# Edits to a minibinder against an Arthrobacter ester cyclase

The starting design was a 63-residue minibinder modelled against an ester cyclase from Arthrobacter. Its first strand paired with the target's C-terminal segment, while its helix lay against a target loop and a short target helix.

Target sequence: MPDDSDLRGAYKRIIDAVSAGDTRALESLMAADLIDHMPVPGQPAGREGFIYWMHAMHVASPDMTGVISDTVVEGDKIAGRVLWTGTHEGEFLGLPGTGRPIAITAMHLIRFEDGVAAEWWGAADLLGAAMGLNARLEPSP

Starting binder sequence: NGYRLIVTKENEKGEEQLLGIVRVDKDLNVSIDIDKKVKDPADKKQVLIMAEIAVPQMKVLVQ

Here is the predicted structure of the unmutated complex.
Amino acid sequence: MPDDSDLRGAYKRIIDAVSAGDTRALESLMAADLIDHMPVPGQPAGREGFIYWMHAMHVASPDMTGVISDTVVEGDKIAGRVLWTGTHEGEFLGLPGTGRPIAITAMHLIRFEDGVAAEWWGAADLLGAAMGLNARLEPSP
Amino acid sequence: NGYRLIVTKENEKGEEQLLGIVRVDKDLNVSIDIDKKVKDPADKKQVLIMAEIAVPQMKVLVQ
């Protein structure tokens, strides 16, 4: 059974690889047949699909980086909270790049198997990100 | 009473331009009003995309 520091280290290496756009690093960190339960539209299956998502994110924000704020480990699973930040340079949420900051809080749940990520669940606060770019939400009189 | 989402963009002069307003009232009625000055289909689509993201959460807020 992997210990907590092994899973936290593996999770951090995944987030760092995504931040760097490092496809080769992800090949050693994720199973080829990774199950992504929350794929974006058009995302292929497996690790290839996760890499597709990573490239789409970097088109929107080439300097996007993730910082892990907190983690919880139980058995072969890690849950994490990540703040993604960067500059809005390409298409994101249907909006062409605005030059404004992007900030997205995301939550992940990842199951590891044989030292690599095997299943991925994720959710991101897209409304919060939109309110930082081109939208305001307020009570209506 | 309810909530509204005000959707904007920055125009070529650097000024904030209204694209549309999405409203959800206490009865959960949804209205999407694209500003009449908006001619670009991409700008109209932006308002619809923001509505799709926001309306479910706006409905929670009005309840």

Binder G2, R4, I6 and T8 formed backbone hydrogen bonds with target S140, E138, R136 and N134, respectively. The binder helix met target L93, L95, L126, L127, A130 and L137. All structures and binding outcomes were computed, and none was measured. Each mutant was made from, and compared with, the best design so far.

## M50Y

Predicted binding rose sharply with M50Y. Methionine had rested against target L93 and A130. Tyrosine kept both, reached A135 and hydrogen-bonded to N134, while binder N1 and T8 gained hydrogen bonds to the target. The ring probably filled the space better while offering a polar group. This mutant became the best design so far.

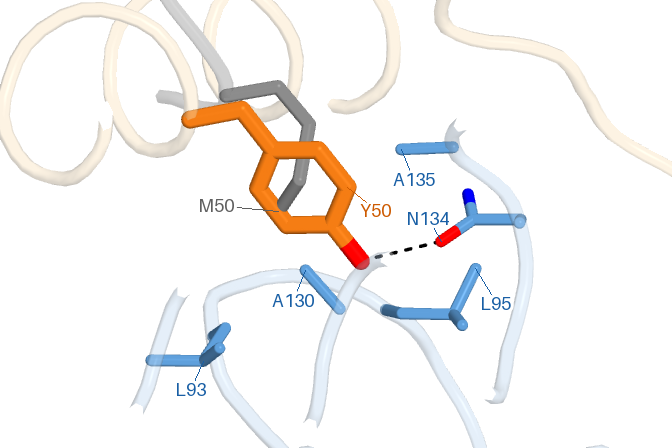
M50Y, with the old side chain in gray, the new one in orange and target L93, L95, A130, N134 and A135 in blue. The close-ups each come from a single predicted structure, whose polar contacts are dashed; some don't hold up in repeat predictions, and the text doesn't count them.

## R4I

With R4I, the binder was expected to bind much less strongly. Arginine had formed a salt bridge and a backbone hydrogen bond with target E138, whereas the mutant could not be placed reliably. Isoleucine cannot pair with that acid, a plausible cause. The edit was dropped.

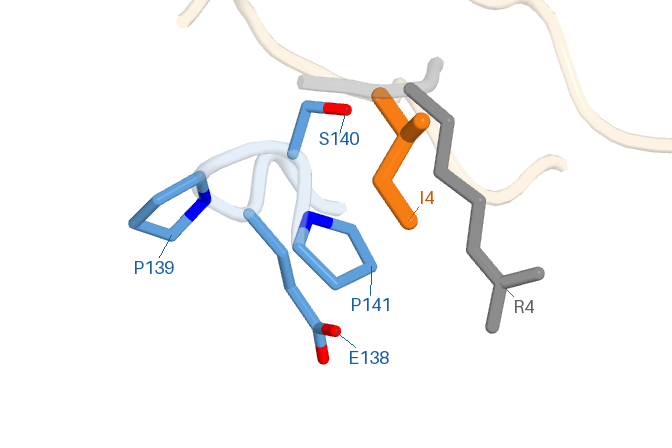
R4I beside target E138, P139, S140 and P141.

## E16R and Q46M

The E16R/Q46M mutant was judged far worse in predicted binding. R16 hydrogen-bonded to target N134, but gave up the salt bridge to R136 and approached the like-charged R100. Binder position 46 moved from target G94 and L95 to P96 and N134, and binder T8 lost hydrogen bonds. Repulsion may have contributed, but the edits were not separated, and neither was kept.

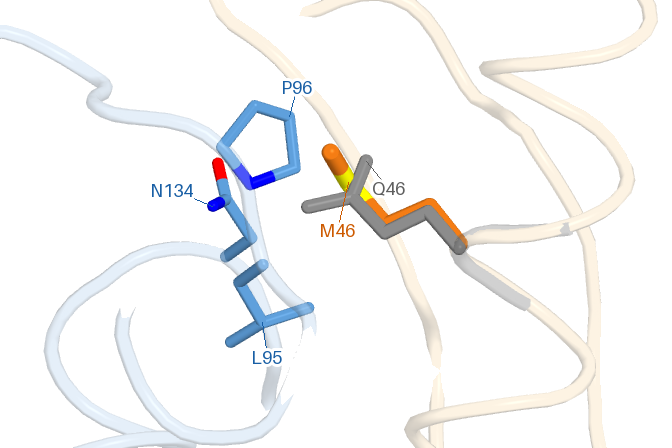
Q46M near target L95, P96 and N134, with the old binder laid onto the new pose.

## G2R

G2R was about neutral for predicted binding. Arginine preserved the backbone hydrogen bond to target S140 and added contact with it, while binder N1 lost its own bond there. This strand end apparently had room for a long side chain but gained little from it. Glycine was retained.

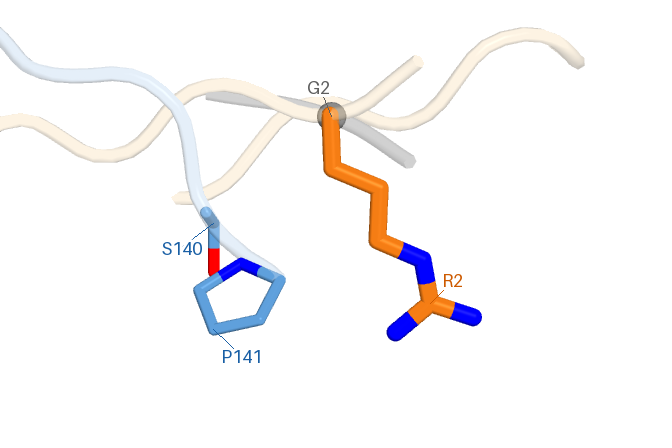
G2R beside target S140 and P141.

## I6T and M58Y

The predicted binding outlook for I6T with M58Y was strongly negative. T6 stayed paired with target R136 but no longer reached E138. Y58 lost methionine's contact with target L137 and found no stable replacement. Either loss of nonpolar contact could have mattered, and both edits were discarded.

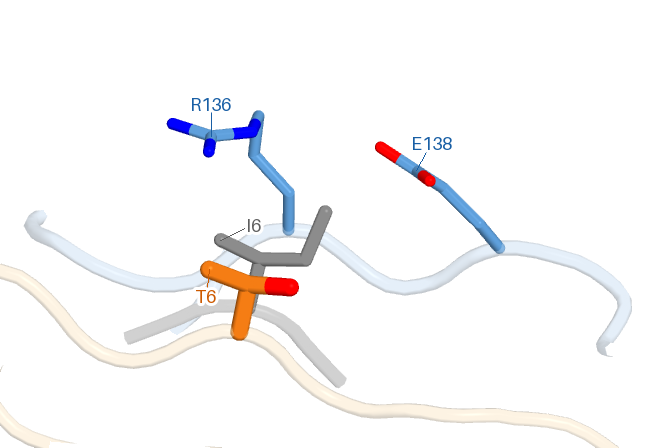
I6T beside target R136 and E138.

## Y3M

Y3M put predicted binding far below the best design so far. Methionine touched target L137, E138 and P139, just as tyrosine had, although binder I53 lost target L93. These contacts did not explain so large a drop; a flat ring may suit the proline better than a flexible chain. Tyrosine stayed.

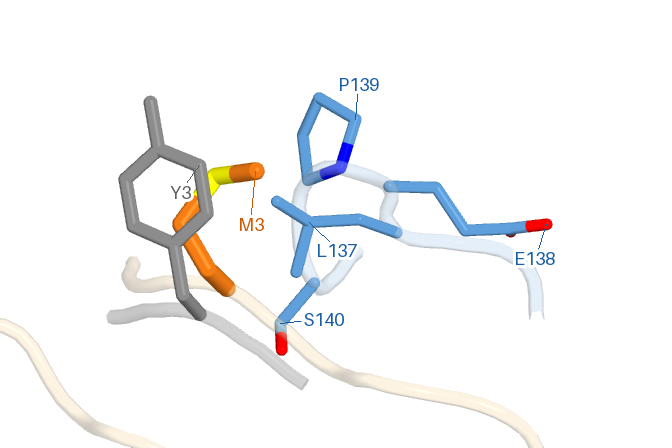
Y3M against target L137, E138, P139 and S140.

## V7T and Q46I

Predicted binding went up with V7T and Q46I. T7 only grazed target N134, as valine had, and also brushed A135. I46 lay against target G94 and L95 like the glutamine before it, perhaps as a better nonpolar match for the leucine. The gain came despite loss of the salt bridge between binder E16 and target R136, and could not be assigned to either edit alone. Both were carried forward into the new best design so far.

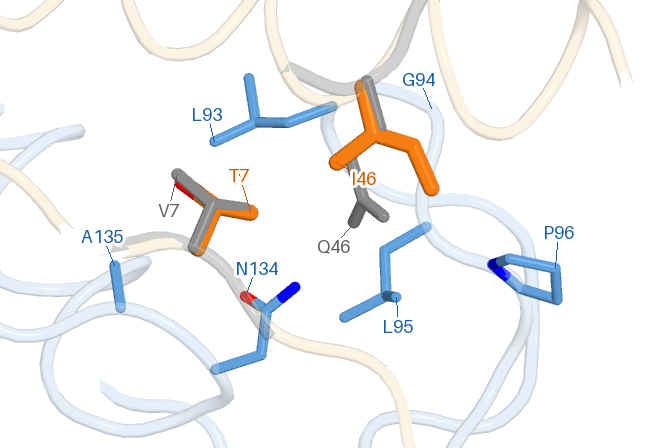
Q46I and V7T with target L93, G94, L95, P96, N134 and A135.

## Y50A and I53M

Edited by Y50A and I53M, the binder was expected to bind far more weakly. Y50 had spanned target L93, A130, N134 and A135, and I53 had met L126; the mutant had no dependable placement. Removing the ring probably left a gap, though I53M may have contributed. Neither edit was kept.

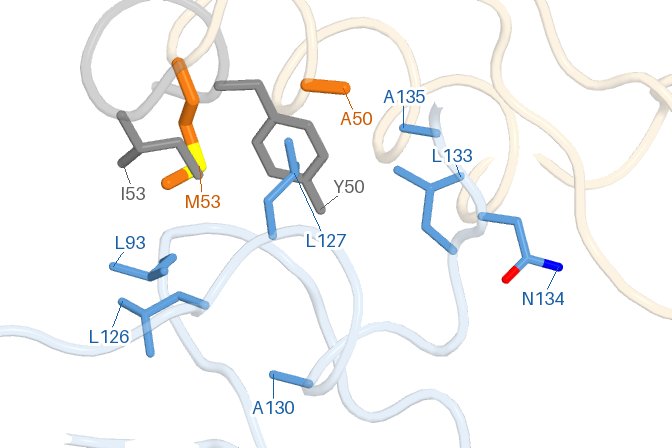
Y50A and I53M with target L93, L126, L127, A130, L133, N134 and A135.

## T8N and L61I

The T8N/L61I mutant was rated much worse for predicted binding. N8 kept its main-chain bonds to target N134 but lost the one from the threonine side chain, and I61 lost leucine's marginal contact with target L137. Binder Y50 also lost target L93 and its hydrogen bond to N134. Disruption around N134 was a possible cause, but neither edit was isolated. Both were set aside.

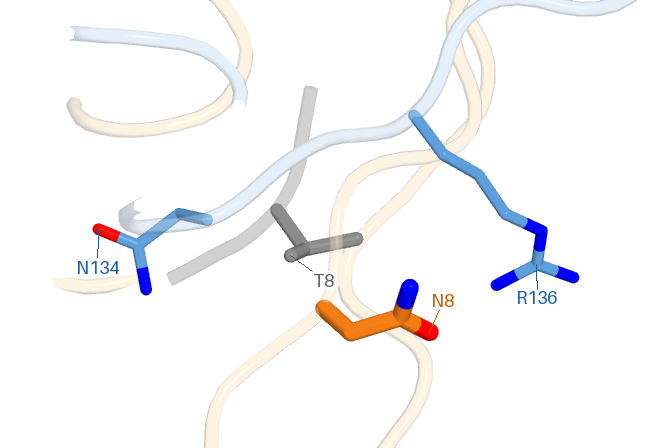
T8N beside target N134 and R136.

## I46T

I46T was predicted to be highly unfavorable for binding. Threonine still touched target L95 and replaced isoleucine's packing against G94 with a hydrogen bond to its backbone. Binder E16 regained its salt bridge to target R136. The decline despite these polar gains suggested that the loop favored isoleucine's larger nonpolar surface, and I46 was retained.

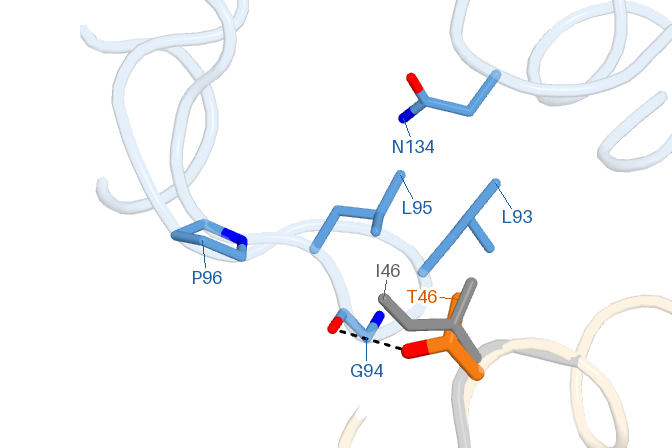
I46T against target L93, G94, L95, P96 and N134.

## L5F

For L5F, the modelled binding outlook was negative. Phenylalanine kept leucine's contacts with target A135 and L137 and added L127, M131 and R136, but binder A54 lost target L127. The ring may have crowded the neighboring binder helix. The edit was not adopted.

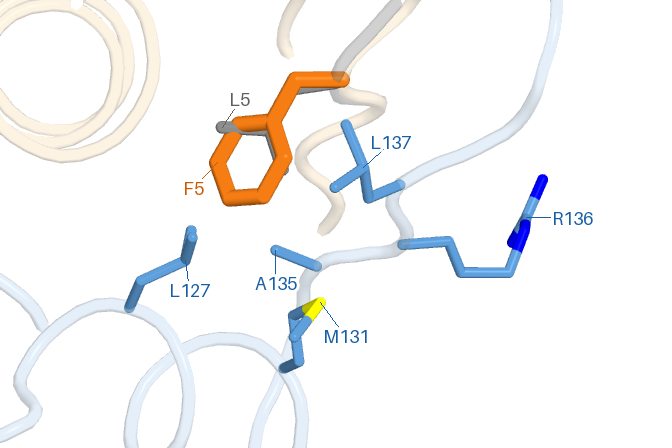
L5F among target L127, M131, A135, R136 and L137.

## L5P and I6Y

L5P with I6Y left predicted binding far below the best design so far. L5 had met target A135 and L137, and I6 had paired with R136 and touched E138; the mutant's position was uncertain. Proline lacks an amide hydrogen and tends to distort strands, a likely cause, although I6Y was not tried alone. Both were dropped.

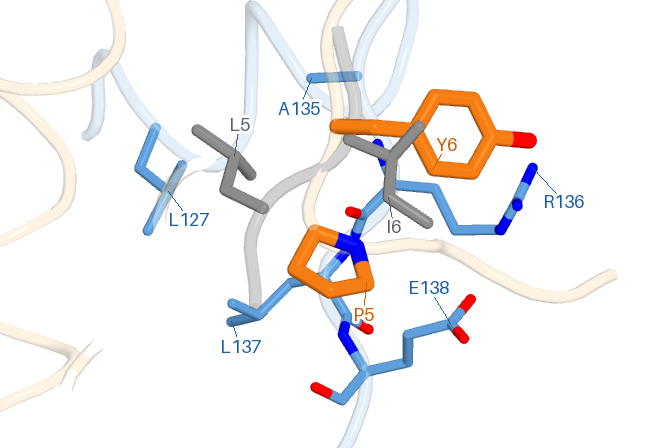
I6Y and L5P near target L127, A135, R136, L137 and E138, with the mutant laid onto the earlier design's pose.

## A54K

Predicted binding fell steeply with A54K. Alanine had sat against target L127, and no reliable complex emerged with lysine. A long, charged side chain probably could not fit this close nonpolar contact. Alanine stayed.

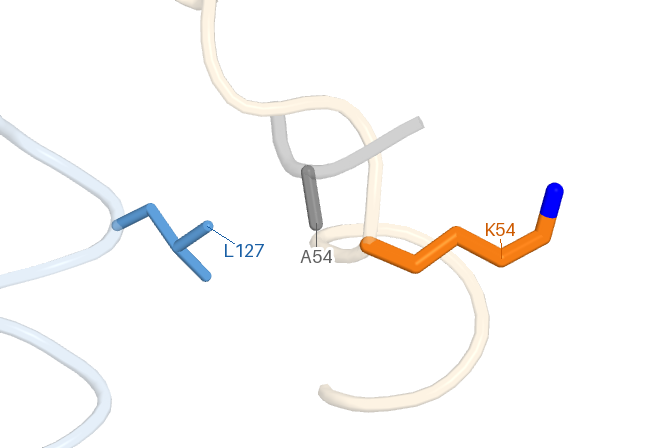
A54K beside target L127.

## Y3W

With Y3W, the binder was expected to bind much less strongly. Tryptophan kept tyrosine's contacts with target L137, E138 and P139. Elsewhere, binder T8 lost a hydrogen bond to target N134, and binder I49 replaced I46 against target G94 and L95. The larger ring may have shifted the binder, so aromatic character alone seemed insufficient. Tyrosine was again retained.

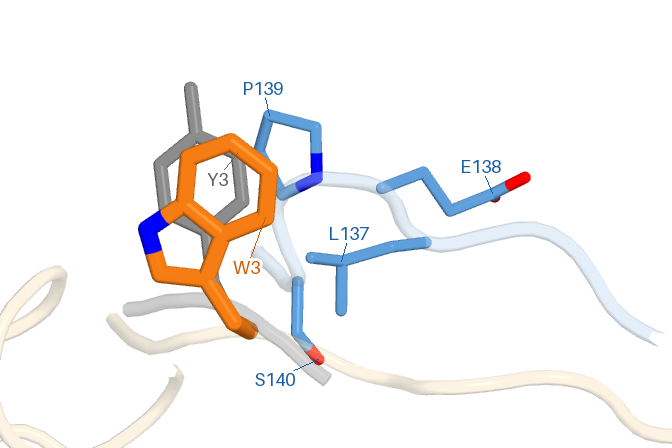
Y3W against target L137, E138, P139 and S140.

## Q57F

The Q57F mutant was judged far worse in computed binding. Phenylalanine kept glutamine's contact with target L127 and added L137. However, binder T8 lost a hydrogen bond to target N134, and binder I46 and I49 lost target G94 and L93, respectively. A rigid ring may have displaced the helix. The edit was discarded.

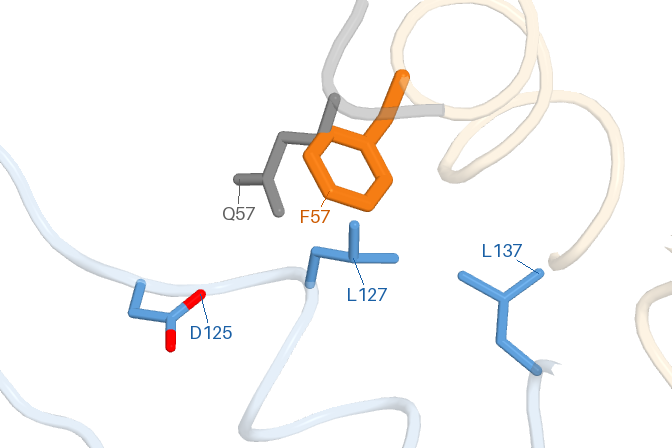
Q57F near target D125, L127 and L137.

## G2Q and Q57H

G2Q with Q57H was strongly unfavorable for predicted binding. Q2 preserved the backbone bond to target S140 and H57 still met target L127, but the losses at binder T8, I46 and I49 seen with Q57F recurred. Since position 2 had tolerated arginine, the ring at 57 was the likelier cause, though this remained an inference. Neither edit was kept.

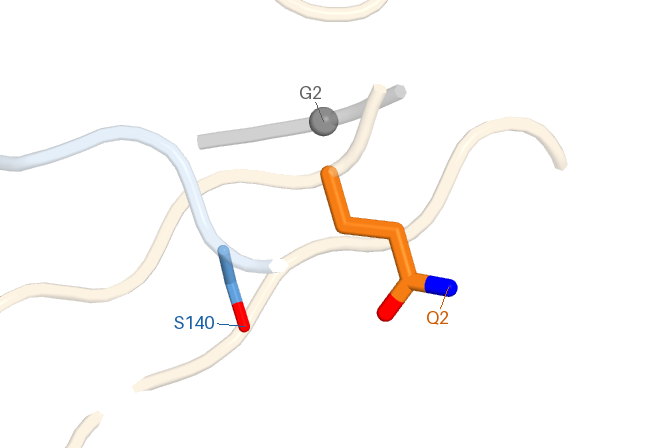
G2Q beside target S140.

## Final design

The best design overall carried V7T, Q46I and M50Y. It was predicted to bind far better than the starting design, with a confidently modelled interface.

Final binder sequence: NGYRLITTKENEKGEEQLLGIVRVDKDLNVSIDIDKKVKDPADKKIVLIYAEIAVPQMKVLVQ

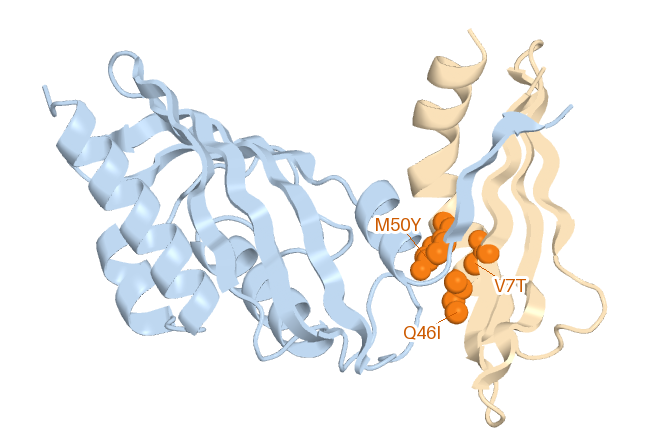
The final complex, with the target in pale blue, the binder in pale orange and side chains that differ from the start as orange spheres.

## What the predictions favor

The predictions favored an unbroken binder strand paired along target N134 to S140. On that strand, they preferred tyrosine at 3 over methionine or tryptophan, arginine at 4 opposite target E138, and leucine at 5 over phenylalanine. Binder I6 and T8 appeared worth keeping, although both were changed only alongside other edits. Position 2 tolerated arginine.

On the binder helix, they favored tyrosine at 50 to span target L93, A130 and N134, and isoleucine over threonine at 46 against target G94 and L95. Beside target L127, a small alanine at 54 and a flexible glutamine at 57 fared best.

The predictions argued against charge at 54, rings at 5 or 57 and, less certainly, proline in the paired strand or a positive charge near target R100. Extra contacts alone did not ensure better predicted binding, particularly when existing ones were lost elsewhere.